The target is an Hpt (histidine phosphotransfer) domain-containing protein from Thermodesulfobacteriota, possibly just one domain of it.

Target sequence: MDDTSALPLERPDIILDLDRLKKNCNNKLDIVVELLNHLQQKSGPKWIAAIEQGINSNNSEEVREVCHGMKGASATIFAWRISNLALEFEYLARDSAIQELSSRMPELTKLFNELSEWVKHQPELT

Starting design, a 64-residue minibinder: MSDLFADLDPETLIRIFELAVDAQFPDFAERVLGSIRDLSPEQEERVEAIRERLERVRRREAAQ

Here is the predicted structure of the unmutated complex.
């Protein structure tokens, strides 16, 4: 309890911290569902399309900006695996590693599919 | 059908508004904002600051 030398995990390796999201929504599950639906149905497709556009136009700074925004937005609602991958992609874009970004885009699509499947198996969210 | 914001006090609505803005969901954030009533002057100042961040999200979307 008084061990102030311990640091909390900043970016845990979990798909979603649902308990933290619920707490931040005053435990209103219909609000939680609205936010998760937006992430899956609007934000994800928009981010993927924007990253692909930046890759296709060889514009690594555009990709970096999208990934920076995705990192922050995903973390805000505690979607940590997506946020962590966004951080990795942001660094790749800073290094102009467009080909590696392109080859790794399936990882991002897979995470959004994983989130969708994870949410379906949470009885309180369905 | 459902009133997502029924029975939520202004302070809770402000916090959900801020979460929606920072998660880059401006349409939902505007729905939350539309439900906020009876603010103190301090709360009005906080909402205005968050609205400024919402405007930046909107400008970024328009530029894409």
């Amino acid at each position: 309890m008084d061990d102030t030398s311990a640091l909390p995990l900043e970016r845990p390796d979990i798909i979603l911290d649902l308990d933290r999201l619920k707490k931040n929504c005053n435990n209103k599950l219909d609000i939680v569902v609205e936010l998760l639906n937006h992430l899956q149905q609007k934000s994800g497709p928009k981010w993927i399309a924007a990253i692909e556009q930046g890759i296709n136009s060889n514009n690594s700074e555009e990709v970096r900006e999208v990934c920076h925004g995705m990192k922050g937005a995903s973390a805000t609602i505690f979607a940590w695996r997506i946020s962590n991958l966004a951080l990795e992609f942001e660094y790749l874009a800073r290094d102009s590693a467009i080909q590696e970004l392109s080859s790794r885009m399936p990882e991002l699509t897979k995470l959004f599919n994983e989130l969708s499947e994870w949410v379906k198996h949470q009885p309180e969210l369905t | 059908m459902s009133d997502l914001f029924a029975d939520l006090d202004p302070e809770t609505l402000i916090r959900i508004f801020e979460l929606a803005v920072d998660a880059q969901f401006p349409d939902f954030a505007e729905r939350v904002l539309g439900s906020i009533r009876d603010l103190s002057p301090e709360q009005e100042e906080r909402v205005e600051a968050i609205r400024e961040r919402l405007e930046r999200v909107r400008r970024r979307e328009a530029a894409q």

The site is mostly helical. It includes the target's nonpolar I31, L35, L39 and I77, the small G69 and A73, and polar or charged residues such as N24, E34, H38, K46 and T76, with N26 and K28 in a loop. Every structure and outcome here comes from computation, with no binding measured in the laboratory.

Each trial makes replacements in the binder and is compared with the template, the best design so far.

Problem: What does L19->F, in helix 1, do to the starting design?

Solution: It ranks lower. Binder L19 lies against target N24 and L35, and the ring additionally reaches L21, T76, I77 and F78. However, binder I16 loses target C25 and binder D22 loses T76, so the extra bulk may disturb its neighbours.

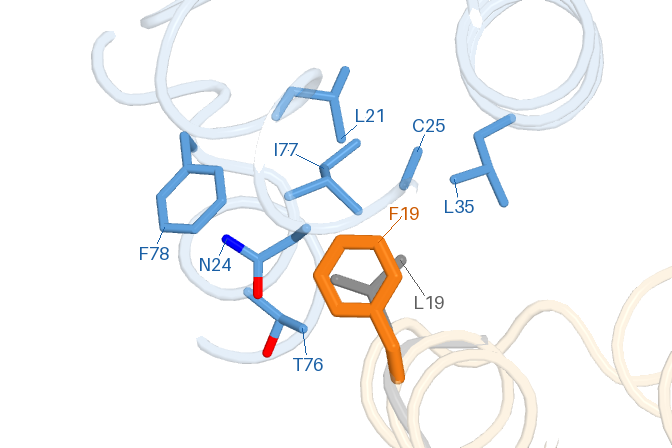
L19->F near target N24, L35 and I77, with the old side chain gray, the new one orange and target residues blue. In every panel, a dashed line is a polar contact in that particular model; the text counts only contacts that most of the models share.

Problem: How does A6->D/L19->H, in the opening loop and helix 1, fare?

Solution: Predicted affinity falls sharply, and the binder can no longer be placed reliably. Binder A6 only grazes target K28, whereas binder L19 rests on N24 and L35. Histidine may suit that partly nonpolar spot poorly, but the replacements cannot be separated.

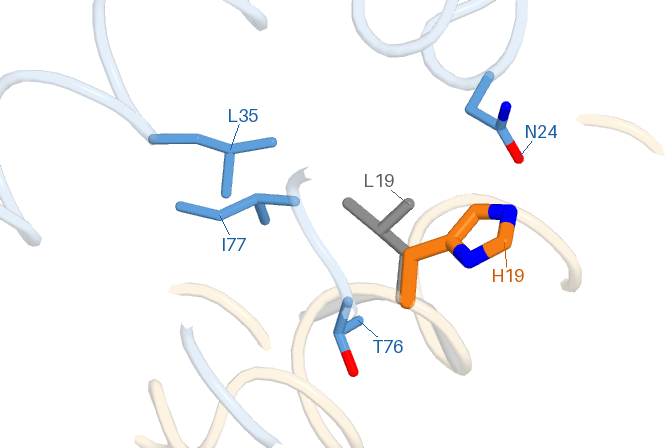
L19->H laid onto the earlier pose, near target N24, L35, T76 and I77.

Problem: What follows from I16->Q/D22->Q, both in helix 1?

Solution: A large predicted loss. Binder Q16 keeps isoleucine's contacts with target C25 and I31 and adds a hydrogen bond to the N24 backbone, while position 22 loosens its hold on T76. The new bond may not repay the cost of putting an amide against nonpolar surface.

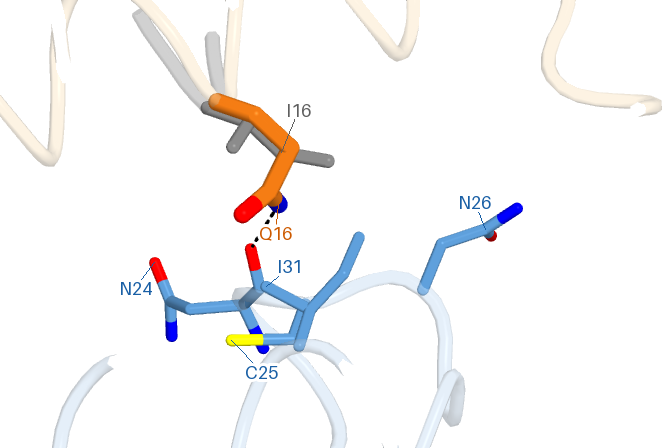
I16->Q beside target N24, C25 and I31.

Problem: How does D22->G/S35->R, in helices 1 and 2, compare?

Solution: It ranks higher and becomes the template. Binder D22 leans on target T76, whereas glycine only brushes G72, A73 and T76. Binder L19 trades target N24 and L35 for T76, and binder A23 loses T76. Binder position 35 has no lasting contact before or after. Helix 1 seems to settle differently, but the contacts do not explain the gain.

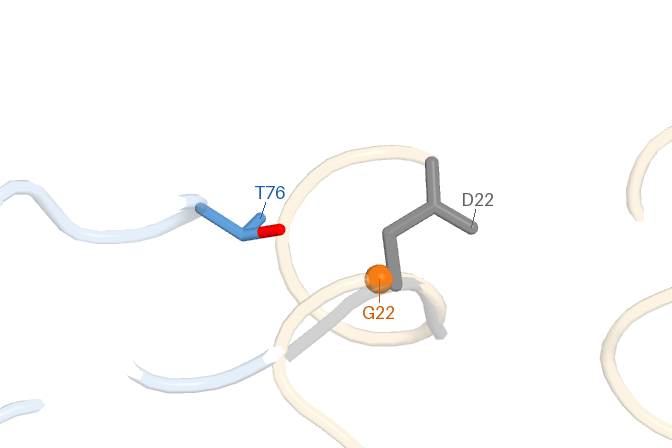
D22->G next to target T76.

Problem: What does F25->M do in the loop after helix 1?

Solution: It is predicted to strengthen binding and is carried forward. Methionine keeps the ring's contacts with target L35 and H38 and extends to L39. Binder Q24 also closes on target G69, though binder I16 loses C25. A flexible nonpolar chain probably follows this surface better than a rigid ring.

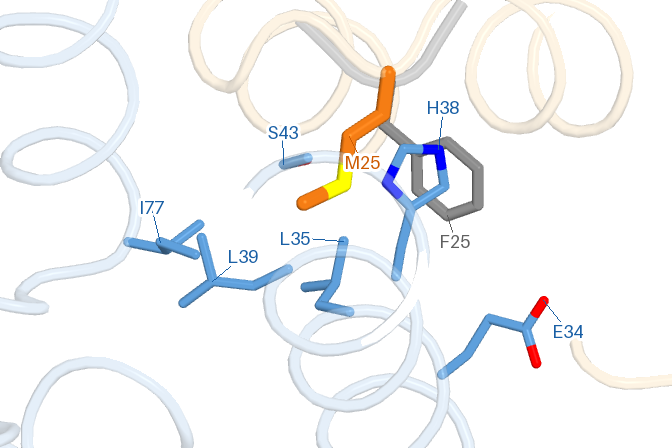
F25->M among target L35, H38 and L39.

Problem: What comes of R15->Q/L19->T/Q24->L, in helix 1 and the following loop?

Solution: Predicted affinity rises, and all three enter the template. Binder T19 exchanges leucine's contacts with target T76 and I77 for a hydrogen bond to N24. Binder L24 gives up glutamine's hydrogen bonds to target W47 and the G69 backbone but still covers G69 and A73, a plausible seat for a nonpolar group. Binder position 15 goes from no lasting contact to grazing target N24. No single replacement can take the credit.

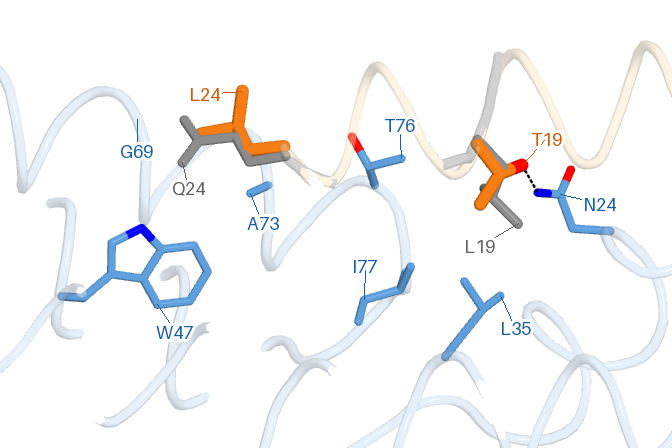
Q24->L and L19->T with target N24, W47, G69, A73 and T76.

Problem: How does D9->E/A23->L/R31->L, spanning the opening loop and helices 1 and 2, rank?

Solution: Far lower. Binder A23 only skims target A73, T76 and I77; leucine reaches L35 and L39, with a backbone hydrogen bond to S43, and the pose shifts. Binder L31 cannot form arginine's salt bridge to target E34, position 9 loses its faint touch on N26, and binder T12 loses N26 too. The new packing apparently fails to repay the lost polar contacts.

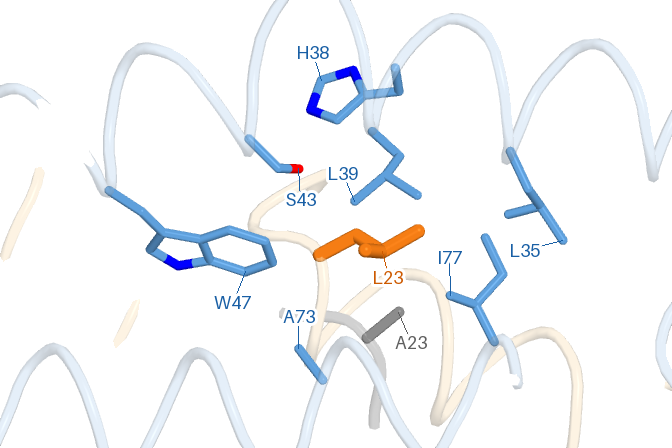
A23->L near target L35, L39, S43 and A73.

Problem: What about L4->M/A23->D/R31->K, across the same segments?

Solution: This is predicted to weaken binding greatly, and no dependable complex emerges. In the template, binder L4 sits against target D30, I31 and E34, and binder R31 pairs with E34. Methionine and lysine are fairly conservative, so a charge at binder position 23, near target A73 and I77, is a plausible but unproven culprit.

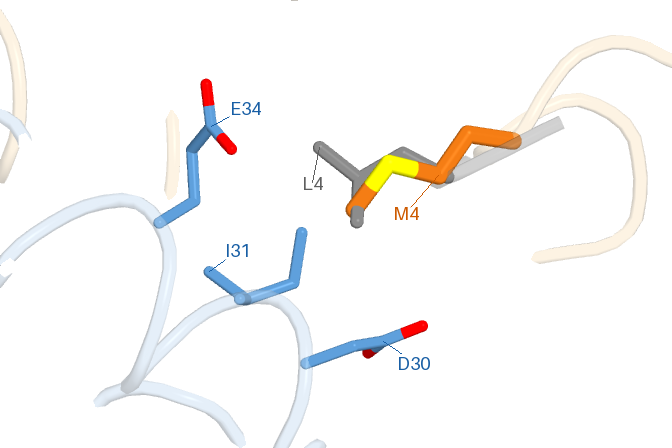
L4->M laid onto the earlier pose, beside target D30, I31 and E34.

Problem: What happens with F5->L/T19->D, in the opening loop and helix 1?

Solution: Predicted affinity is far lower, and the binder's placement is uncertain. In the template, binder F5 covers target I31 and binder T19 hydrogen-bonds to N24. Leucine offers less surface and aspartate brings charge toward a partly nonpolar patch; either could matter.

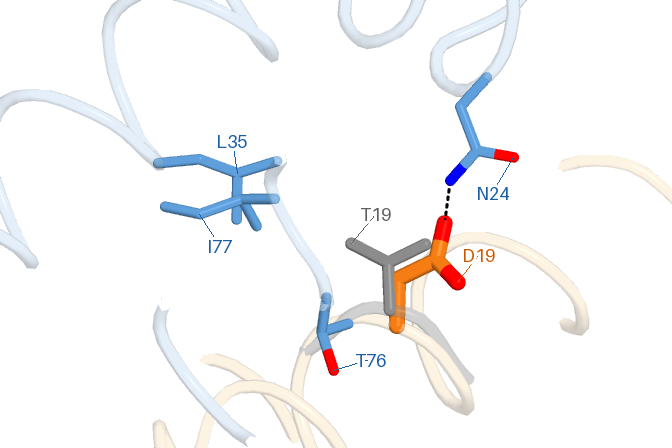
T19->D with target N24, L35, T76 and I77.

Problem: What is the effect of F28->A/E61->W, in helices 2 and 3?

Solution: The predicted loss is large. Binder F28 rests on target E34 and L35, which alanine cannot hold. Tryptophan lies against target K46 but cannot reproduce binder E61's salt bridge. Packing and charge pairing disappear together, so their shares are unknown.

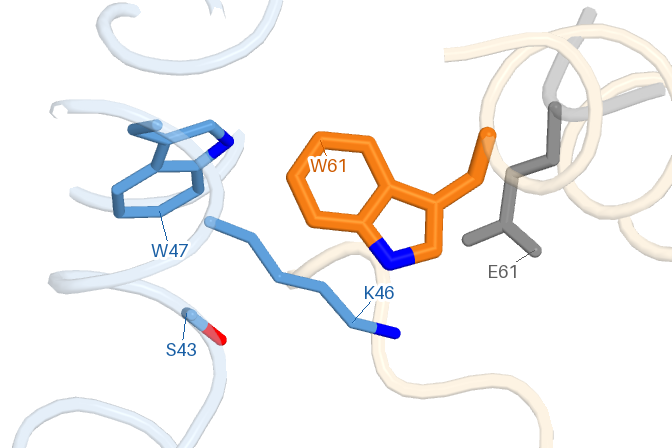
E61->W near target S43, K46 and W47.

Problem: Where does L4->Y/Q15->L/M25->S, in helix 1 and its flanking loops, land?

Solution: It ranks much lower. Binder Y4 keeps target D30 and I31 but loses E34, and binder S25 keeps H38 but loses L35 and L39. Binder L15 presses more closely on target N24, yet the hydrogen bonds from binder T12 and T19 vanish. Uncovering the target's leucines probably contributes, despite a new backbone bond from binder L24 to H38.

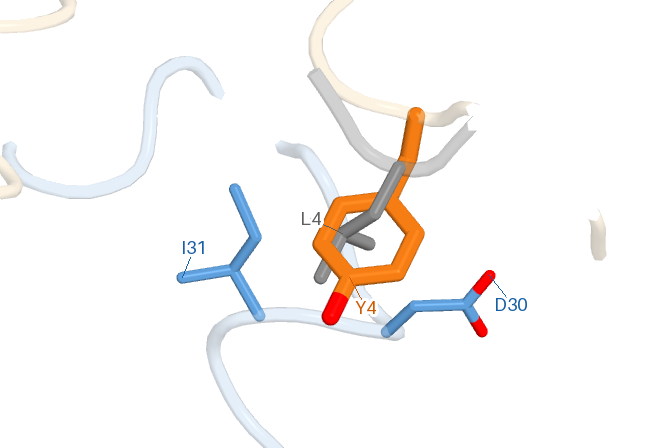
L4->Y beside target D30 and I31, with the old binder laid onto the new pose.

Problem: What does F28->K do by itself in helix 2?

Solution: Predicted affinity falls. Lysine forms a salt bridge with target E34 and touches H38, but gives up the ring's contact with L35, and binder M25 loses L39. Nonpolar cover appears to be worth more here than another charge pair.

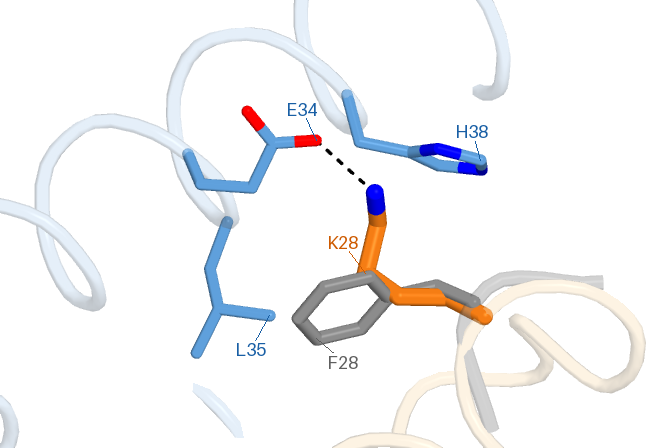
F28->K among target E34, L35 and H38.

Problem: And E61->D, in helix 3?

Solution: Predicted affinity is essentially unchanged, so the template stays. The shorter acid still forms the salt bridge with target K46, suggesting that either reach will do.

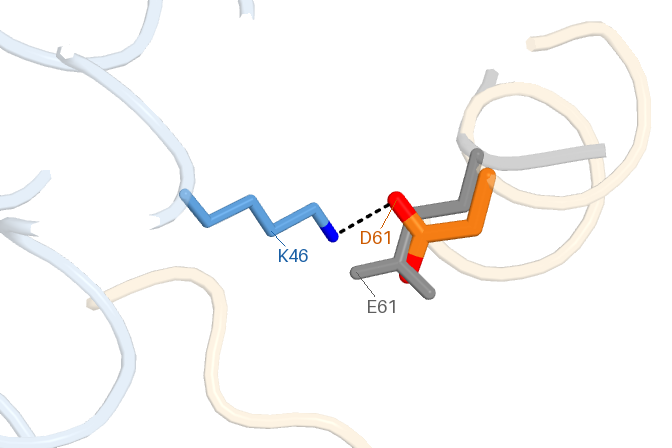
E61->D facing target K46.

Problem: How does T19->A/M25->R, in helix 1 and the next loop, compare?

Solution: It ranks far lower, and the binder adopts a different pose. Binder A19 lacks the hydroxyl that bonds to target N24 and merely grazes A73 and T76. Binder R25 hydrogen-bonds to target H38 but abandons L35 and L39. Losing both holds may be what lets the binder move.

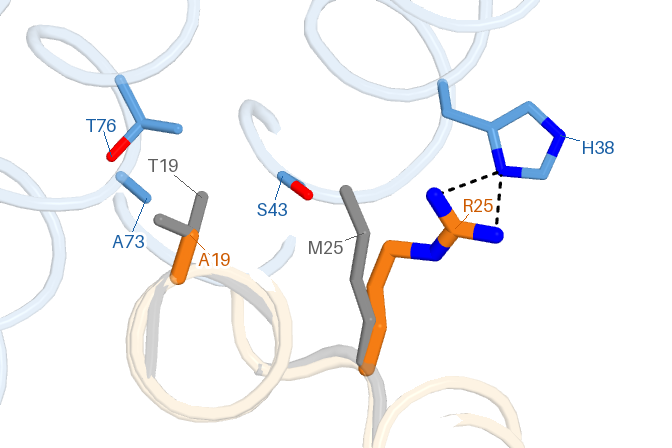
M25->R and T19->A near target H38, S43, A73 and T76, with the old binder laid onto the new pose.

Problem: What results from D9->S/G22->D/D38->P, in two loops and helix 1?

Solution: It ranks about level and is not kept. Binder D22 rests on target T76 in place of glycine's backbone hydrogen bond there. Binder position 9 loses a marginal touch on N26, and binder position 38 stays out of steady contact. Glycine at 22 therefore seems dispensable in this setting.

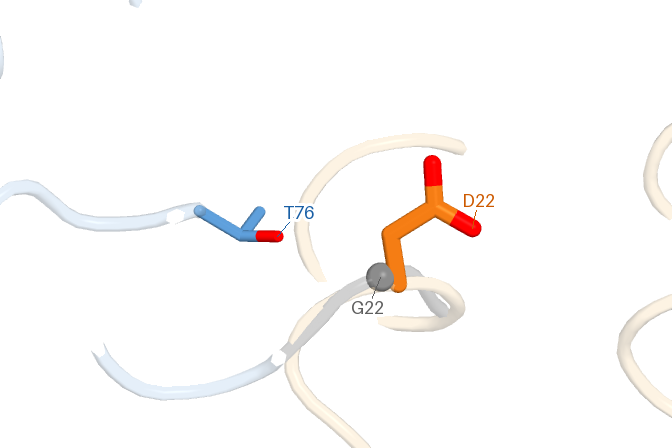
G22->D next to target T76.

Problem: What does T12->L do in helix 1?

Solution: There is no clear predicted gain or loss, and the template stands. Leucine swaps threonine's hydrogen bond to target N26 for packing against C25 as well as N26, while binder F5 loses I31. These changes may roughly cancel.

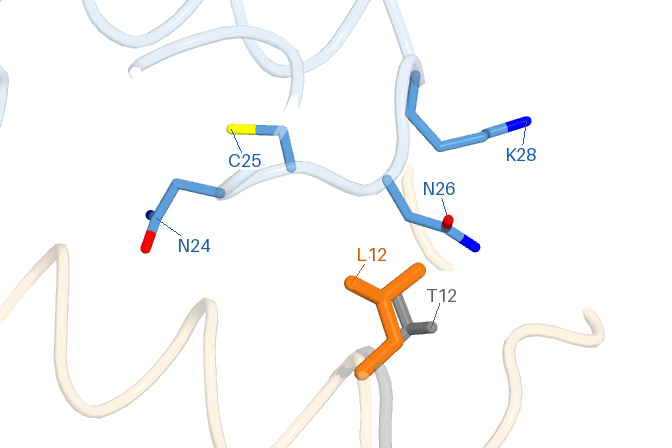
T12->L beside target C25 and N26.

Problem: How does M25->R/F28->W, in helix 2 and the loop before it, rank?

Solution: Much lower. Binder W28 adds target I31 to the contacts with E34 and L35. Binder R25 keeps H38 but leaves L35 and L39, forming a salt bridge with E34. Meanwhile binder R31 and E61 lose their salt bridges, and binder F5 loses I31. Arginine may compete for E34, though tryptophan's bulk could also be responsible.

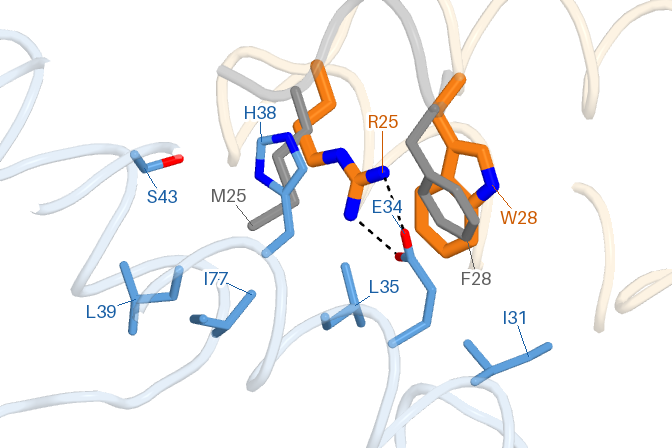
M25->R and F28->W among target I31, E34, L35, H38 and L39.

The best design overall carries R15->Q/L19->T/D22->G/Q24->L/F25->M/S35->R. It ranks far higher than the start, and its interface is predicted with confidence.

Final sequence: MSDLFADLDPETLIQIFETAVGALMPDFAERVLGRIRDLSPEQEERVEAIRERLERVRRREAAQ

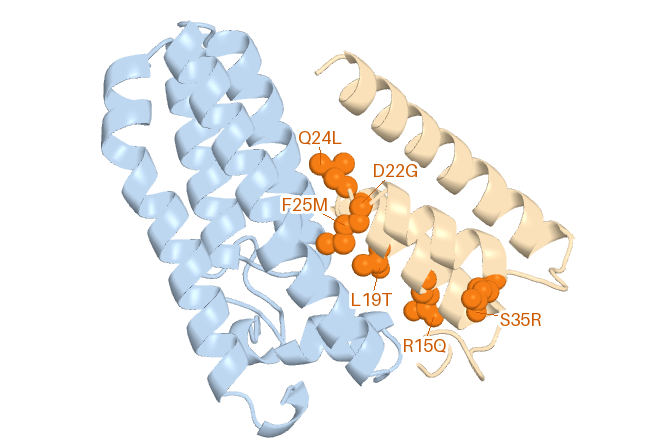
The whole final complex, target pale blue and binder pale orange, with side chains that differ from the start as orange spheres.

For this target, the predictions favor nonpolar cover over I31, L35 and L39. Binder L4, F5 and I16 gather around I31, F28 covers L35, and a flexible M25 reaches L35, H38 and L39. Methionine at 25 is the one gain isolated to a single replacement. Binder L24 lies over target G69 and A73.

Polar contacts complete the favored interface: a small hydrogen-bonding residue at binder 19 for target N24, arginine at binder 31 for E34, and either acid at binder 61 for K46. Binder position 12 accepts threonine or leucine beside target N26, and position 22 appears to accept glycine or aspartate beside T76.

The predictions argue against phenylalanine at binder 19 and lysine at 28. More tentatively, because these come with other replacements, they disfavor histidine, aspartate or alanine at 19, glutamine at 16, larger or charged residues at 23, serine or arginine at 25, and alanine or tryptophan at 28. Above all, they discourage gaining a hydrogen bond or salt bridge at the price of uncovering the target's leucines.